# Reading a minibinder's interface with a bacterial DUF1311 protein

The surface we are looking at is mostly helical, with small alanines at its center, arginines on either side and a proline-rich loop along one edge. It belongs to a bacterial DUF1311 domain-containing protein, and a 63-residue, two-helix minibinder lies across it.

Here is the target: MVSDSCAEYTKADAELNDVYAQVLREYSADKQFIIKLRQAQRAWLAFTAAHLSALYPDPNPMTYGSVNRTCRCLVMADLTRERTTQLRQWLKGAEEGDVCAGSIKRRA

And here is the starting binder: NLTEEEKEQTRAVNAIIKALLLEQIPEFEKLIKNSGGEDRALYKRIYKKLRKALAEVEEEEKQ

In silico complex, binder last:
């Protein structure tokens, strides 16, 4: 039951790592982008840790009740899935004429 | 190849990231110490990711 919720985070994390690795491989020739993407990913990780701490600042599990670890894992899963969606944009590519594409490659 | 200005900017951003990681790592050490079971397992997973990111930043500083 509780392990099922944290399994959602484990699955989301594995998907993120897979998509992130694909972006790094596909864009490896764009060295400036790769440096900046790695920095963005580390900043994102720091943000998620701080966000979770702000949501549940008391480390005592009794403070939030017995189901709270389900909530913490779901929060991490949701944040992780949102990041994966952002990273998938580099794999999907941009439509011709998209003036907001930046470093995203054109759609094949 | 990065220009000298781009290298300086990379170091400045890494310094900010390092400071954030160093602020959070002791918080998760405390969470691990004060928790057990599935809570501790979650905090340990996040802690390992924070430590890995810190190690990566520190390795980049040497270059």

Every structure and binding outcome here is computed, and nothing has been measured. Each variant makes one or more swaps in the best design so far, which we call the parent.

## The central helix and the loop beside it

We begin with F28→N. The binder's F28 rests against target A49. Applied to the parent, the swap is predicted to be binding-neutral. Asparagine only grazes A49, which suggests that the ring contributes little. We keep the parent.

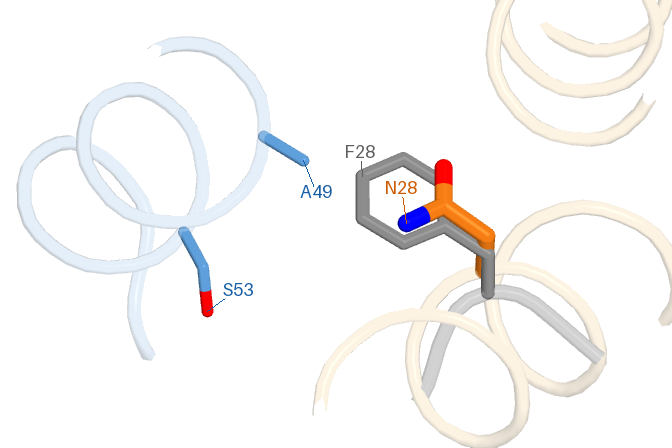
Binder swap F28→N near target A49 and S53, with the old side chain in gray, the new one in orange and target residues in blue. Throughout, dashed lines are the polar contacts of just the one model drawn; the text goes by what most predictions agree on, which may be fewer bonds.

Next is N34→I, where the asparagine just brushes P59 and P61 in the target's loop. The N34→I form is predicted to grip more tightly. Isoleucine settles on P59, and binder E27 gains a hydrogen bond to target S53. Nonpolar contact with the proline ring plausibly helps in this setting. This becomes the parent.

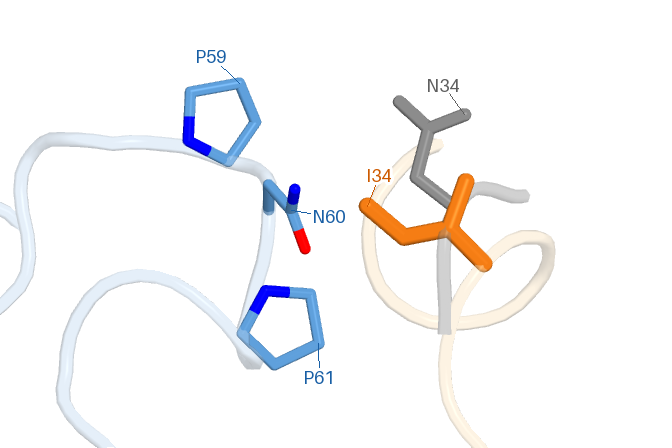
Binder swap N34→I beside target P59, N60 and P61.

Now take T10→D + L20→K + F28→N + A53→R. T10 makes a backbone hydrogen bond with target Q39, L20 and F28 lie on target A46 and A49, and A53 skims target R42 and L45. Predicted binding worsens sharply, and the binder can no longer be placed reliably. Three new charges, including an arginine facing an arginine, may be too much, but we cannot single one out.

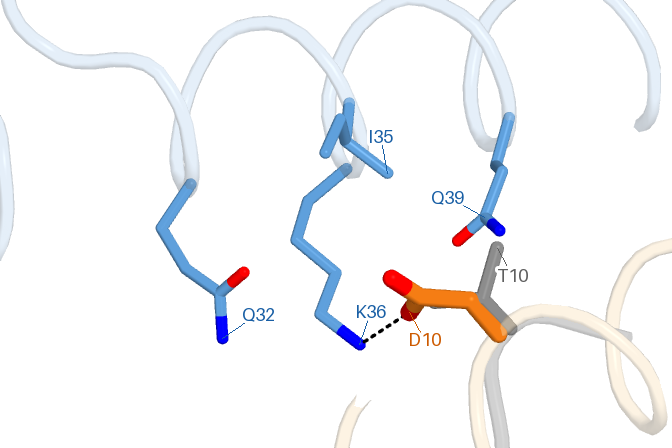
Binder swap T10→D, with target Q32, I35, K36 and Q39.

In E6→Q + V13→T + F28→Y + Y43→F, the original residues hydrogen-bond to target Q32, lean on Q39, lean on A49 and hydrogen-bond to R72, respectively. With these swaps present, the predicted grip holds. Q6 and T13 preserve their contacts, Y28 adds a hydrogen bond to target A49's backbone, and F43 lies against target R72 without one. These conservative changes may simply balance out, and the parent stays.

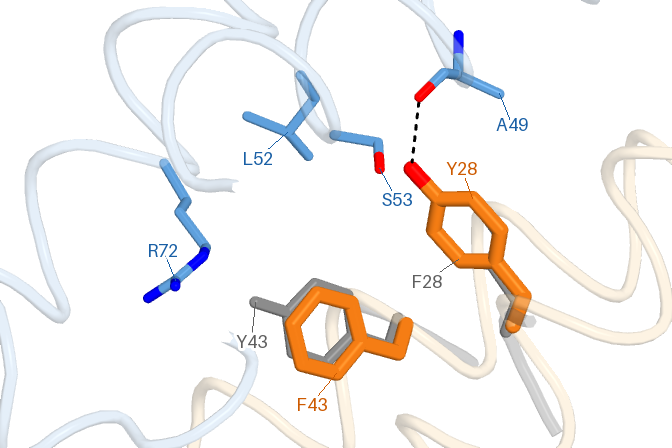
Binder swaps F28→Y and Y43→F among target A49, L52, S53 and R72.

## The flanking arginines and the serine by the loop

E27→S + E60→L replaces two glutamates, the first hydrogen-bonded to target S53, the second salt-bridged to target R38 and R42. Applied to the parent, the pair disfavors binding in the prediction. S27 finds no lasting partner, L60 hardly reaches R42, and binder I34 leaves the loop. Either lost polar contact could be responsible.

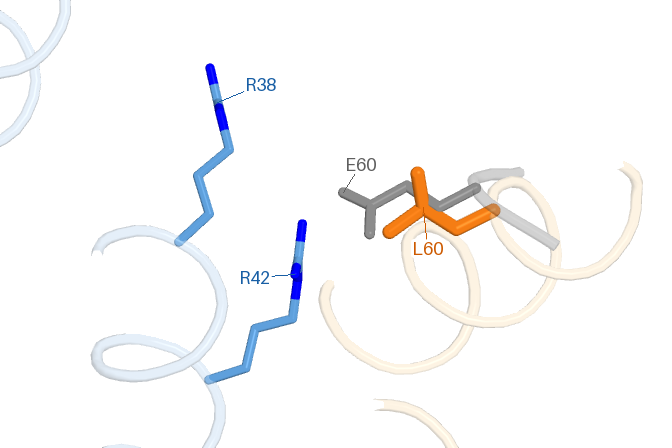
Binder swap E60→L opposite target R38 and R42.

Consider E27→F, again at the glutamate bonded to target S53. This form is expected to grip less tightly. The ring lies against S53, and binder D39 gains a salt bridge to target R69. In this parent, those gains apparently fail to repay the lost hydrogen bond.

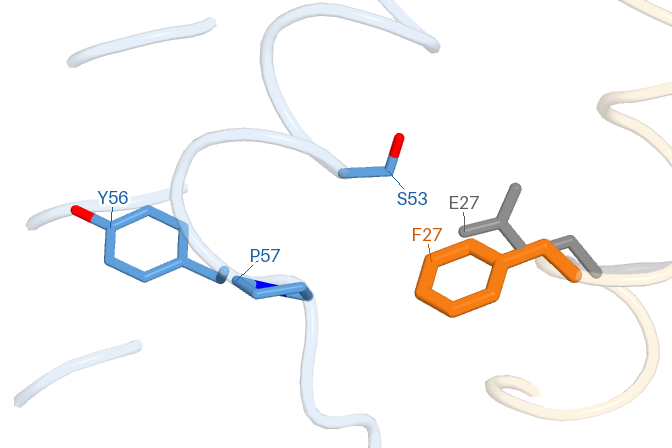
Binder swap E27→F near target S53, Y56 and P57.

With F28→M + D39→G, we change the ring on target A49 and an aspartate salt-bridged to target R72. Modelled binding worsens. Methionine scarcely meets A49, and glycine only skims target R69. Since position 28 tolerates asparagine, suspicion falls on the glycine, which removes a charge and may loosen the helix, though it is not tested alone.

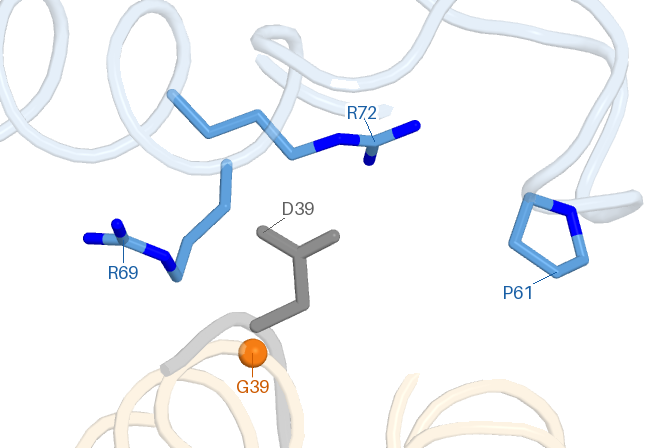
Binder swap D39→G near target P61, R69 and R72.

E27→Y offers another ring in place of the hydrogen bond to target S53. Provided this tyrosine is present, the binder's hold is predicted to loosen. It rests on S53 much as phenylalanine does, and its hydroxyl supplies no replacement bond, which may explain the similar result.

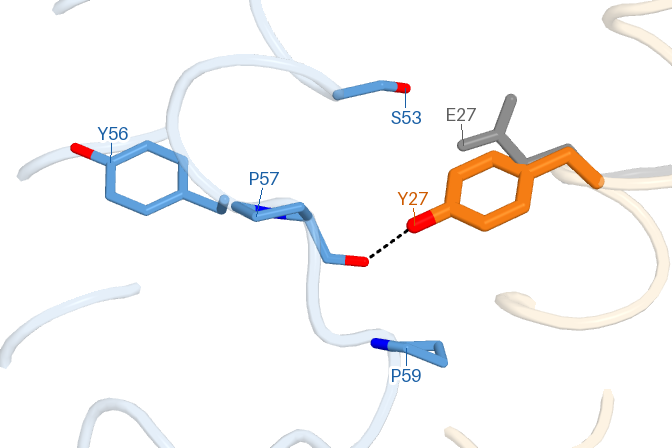
Binder swap E27→Y beside target S53, Y56, P57 and P59.

A53→E changes a binder alanine that only grazes target R42 and L45. Applied to the parent, it is computed to disfavor binding. Yet the glutamate lies against both and forms a salt bridge with R42, so the contacts do not explain the loss. Perhaps burying a charge beside a leucine costs too much. We still carry only N34→I.

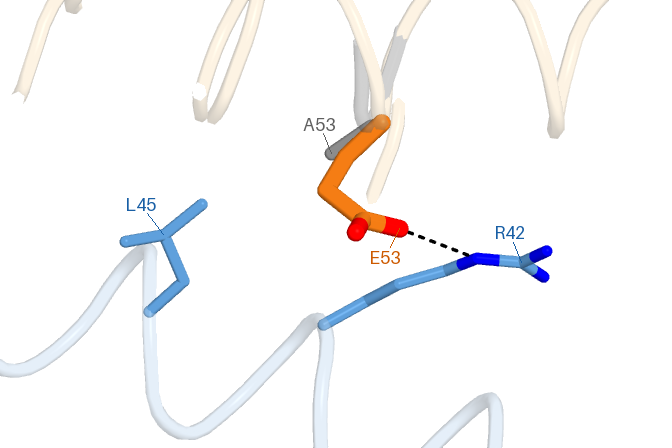
Binder swap A53→E facing target R42 and L45.

## The tyrosine patch and the loop's edge

Now R45→F. The binder's arginine lies on target Y9 and forms a salt bridge with target D13. The R45→F form is predicted to grip more tightly. Phenylalanine covers both residues, binder K49 presses against D13, and binder D39 pairs with target R69. A rigid ring probably suits the tyrosine better than a flexible, charged chain. This is our new parent.

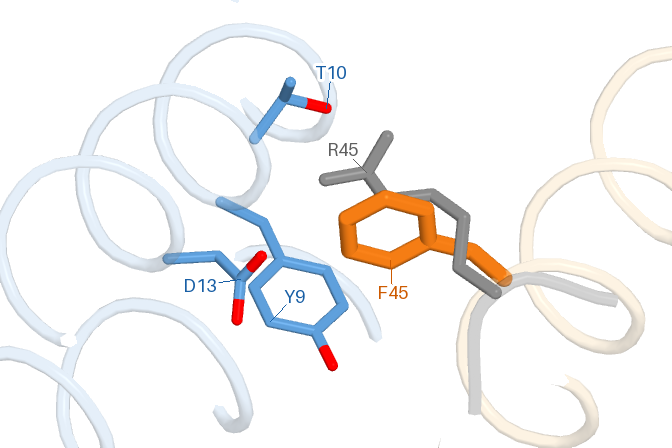
Binder swap R45→F over target Y9, T10 and D13.

E27→F + Y43→F replaces the residues hydrogen-bonded to target S53 and R72. Predicted binding worsens. F27 spreads over target S53, P57 and P59, while F43 leans on target R72, and binder D39 loses its salt bridge to that arginine. Here, the added nonpolar contact seems not to cover the polar losses.

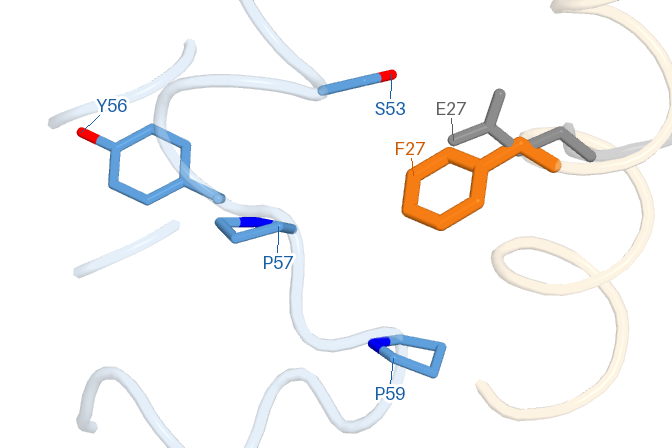
Binder swap E27→F against target S53, Y56, P57 and P59.

What about E27→F alone in this parent, giving up the bond to target S53? With it present, the hold is expected to loosen. The ring touches target S53 and P57, and binder Q24 loses its hydrogen bond to target A46's backbone. So this swap is costly here even without Y43→F.

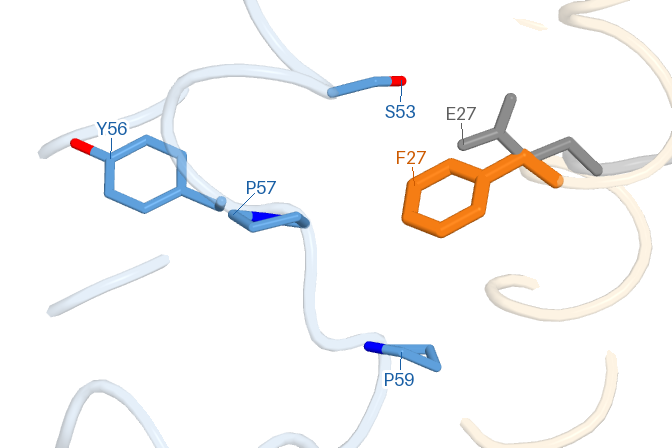
Binder swap E27→F, with target S53, Y56, P57 and P59 drawn.

## The glutamines on the central helix

E6→Q removes the charge from a residue hydrogen-bonded to target Q32. Applied to the parent, it is binding-neutral in the model. Glutamine makes the same bond, so the charge appears dispensable. The parent is unchanged.

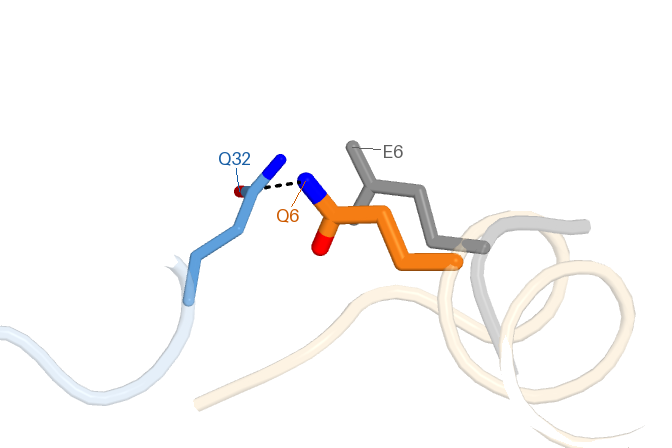
Binder swap E6→Q next to target Q32.

V13→T alters a valine that rests on target Q39. The V13→T form is predicted to grip just as tightly. Threonine has nearly the same branched shape and keeps the contact, so shape may matter more than polarity here. Again the parent stays.

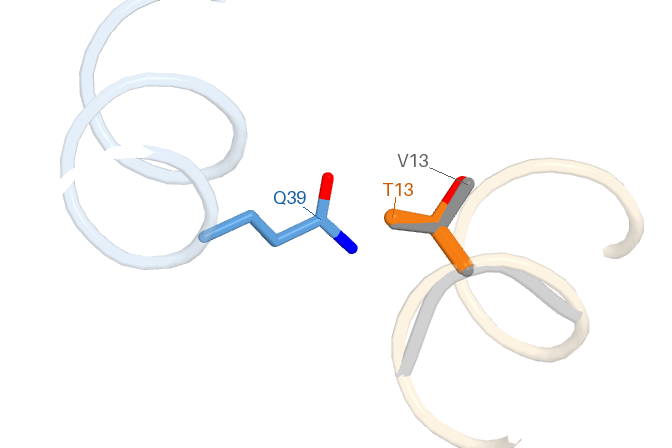
Binder swap V13→T next to target Q39.

## The loop and the neighboring helical groove

In E27→F + L42→F, the glutamate bonds to target S53 and the leucine sits on target Y9 and C73. Computed binding worsens. F27 meets target S53, P57 and P59, and F42 extends its reach to target L52, R72 and M76. E27→F already hurts this parent, and the larger residue at 42 evidently does not rescue it.

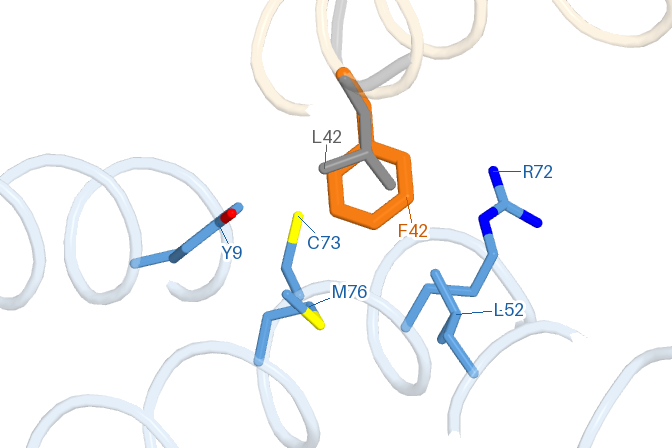
Binder swap L42→F among target Y9, L52, R72, C73 and M76.

Next comes V13→T + E27→F + I34→N + Y43→F. In the parent, these residues lean on target Q39, bond to S53, lean on P59 and bond to R72. Provided all four swaps are present, the hold is predicted to tighten, and we adopt them.

T13 stays on target Q39. F27 lies along target S53, P57, D58 and P59, the restored N34 hydrogen-bonds to P59's backbone and touches N60, and F43 meets target P61 and R72. Recall that E27→F + Y43→F loses and V13→T alone is neutral. That suggests asparagine at 34 lets the rings settle against the loop, although I34→N is not tested by itself in this parent.

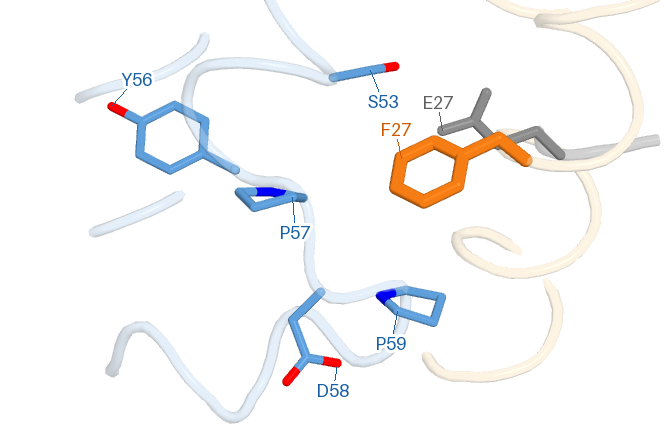
Binder swap E27→F along target S53, Y56, P57, D58 and P59.

L42→F + A55→G changes a leucine now touching target Y9, R69, R72 and C73, and an alanine with no lasting target contact. Applied to the parent, the pair is predicted to be binding-neutral. F42 adds target L52 and M76, while G55 remains out of contact. The extra packing may be worth little, or glycine may offset it. We keep the parent.

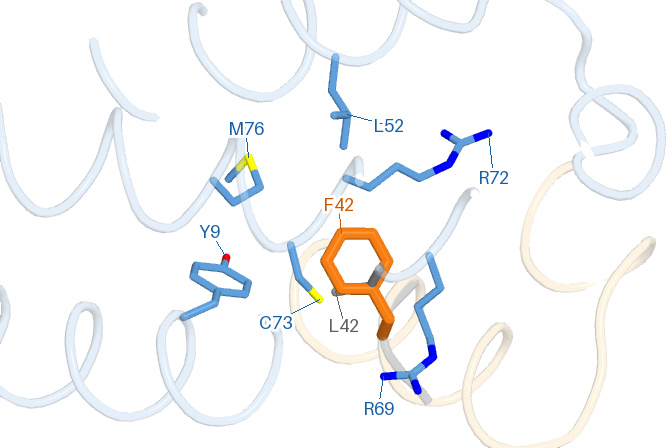
Binder swap L42→F amid target Y9, L52, R69, R72, C73 and M76.

## The nonpolar face between the helices

I17→V + F45→V shrinks a residue lying on target Q39 and R42, and another covering target Y9 and D13. This form is expected to grip less tightly. V17 retains only R42, V45 hardly reaches Y9, and binder I46 loses Y9 too. Valine seems too short at one or both sites.

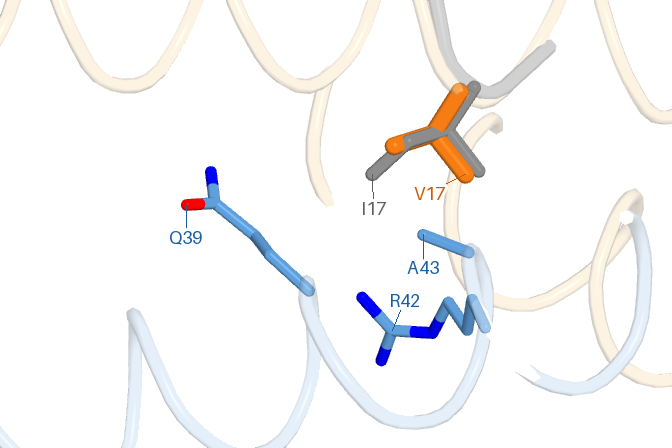
Binder swap I17→V by target Q39, R42 and A43.

L20→A + P26→A replaces a leucine on target A46 and a proline with no stable target contact. Predicted binding improves. A20 only brushes A46 and A26 stays out of contact, but binder I17 now reaches target A43, and binder Q24 bonds to target A50's backbone. Less bulk may let the helix sit closer, or losing proline may steady it; the pair cannot tell us which. We keep both.

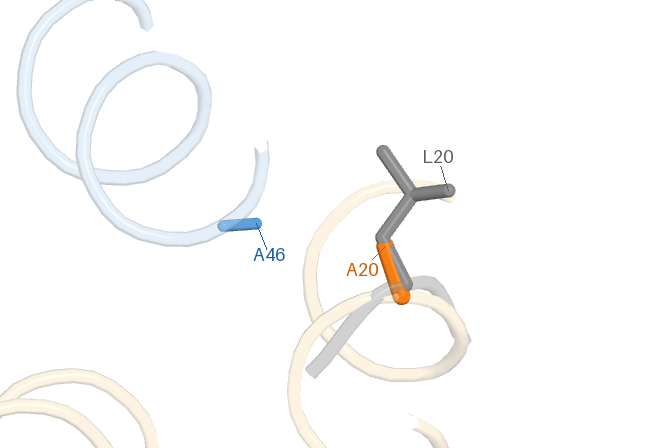
Binder swap L20→A opposite target A46.

## What this surface asks of a binder

That variant is the best overall, predicted to bind far better than the start, with a confidently modelled interface. It carries V13→T + L20→A + P26→A + E27→F + Y43→F + R45→F, with position 34 back at asparagine.

Its sequence is: NLTEEEKEQTRATNAIIKAALLEQIAFFEKLIKNSGGEDRALFKFIYKKLRKALAEVEEEEKQ

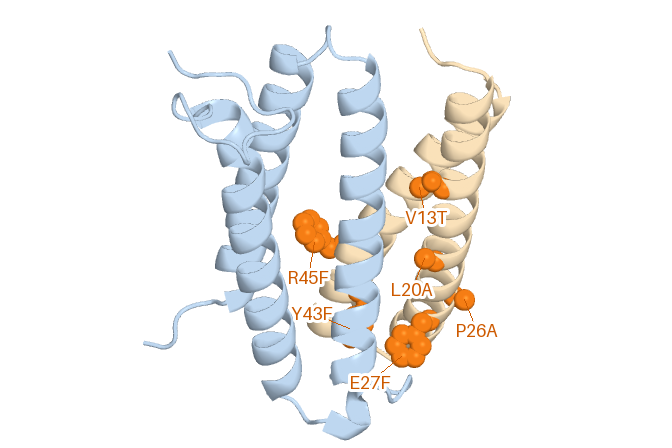
The final complex, with the target in pale blue, the binder in pale orange and side chains that differ from the start as orange spheres.

The predictions favor an aromatic ring at binder position 45 over target Y9, with nonpolar L42 and I46 alongside. Along the target's central helix, they favor keeping binder I17 on target Q39, R42 and A43, and alanines at 20 and 26, taken as a pair. At the target's loop, binder F27, N34 and F43 are favored together; with isoleucine at 34, position 27 does better as a glutamate bonded to target S53.

Around this core, the favored design retains charge pairs: binder K49 with target D13, binder E38 with target R69, and binder E56 and E60 with target R42, E60 also reaching R38. Binder positions 6, 13 and 28 appear tolerant of the swaps tried.

The predictions argue against a charge at binder position 53, shrinking 17 and 45 together, and adding several charges at once along the central helix. Variants that remove binder D39 or E60 also fare worse, though neither removal is tested alone. Above all, an extra contact need not improve predicted binding, and a side chain's value at the loop depends on its neighbors.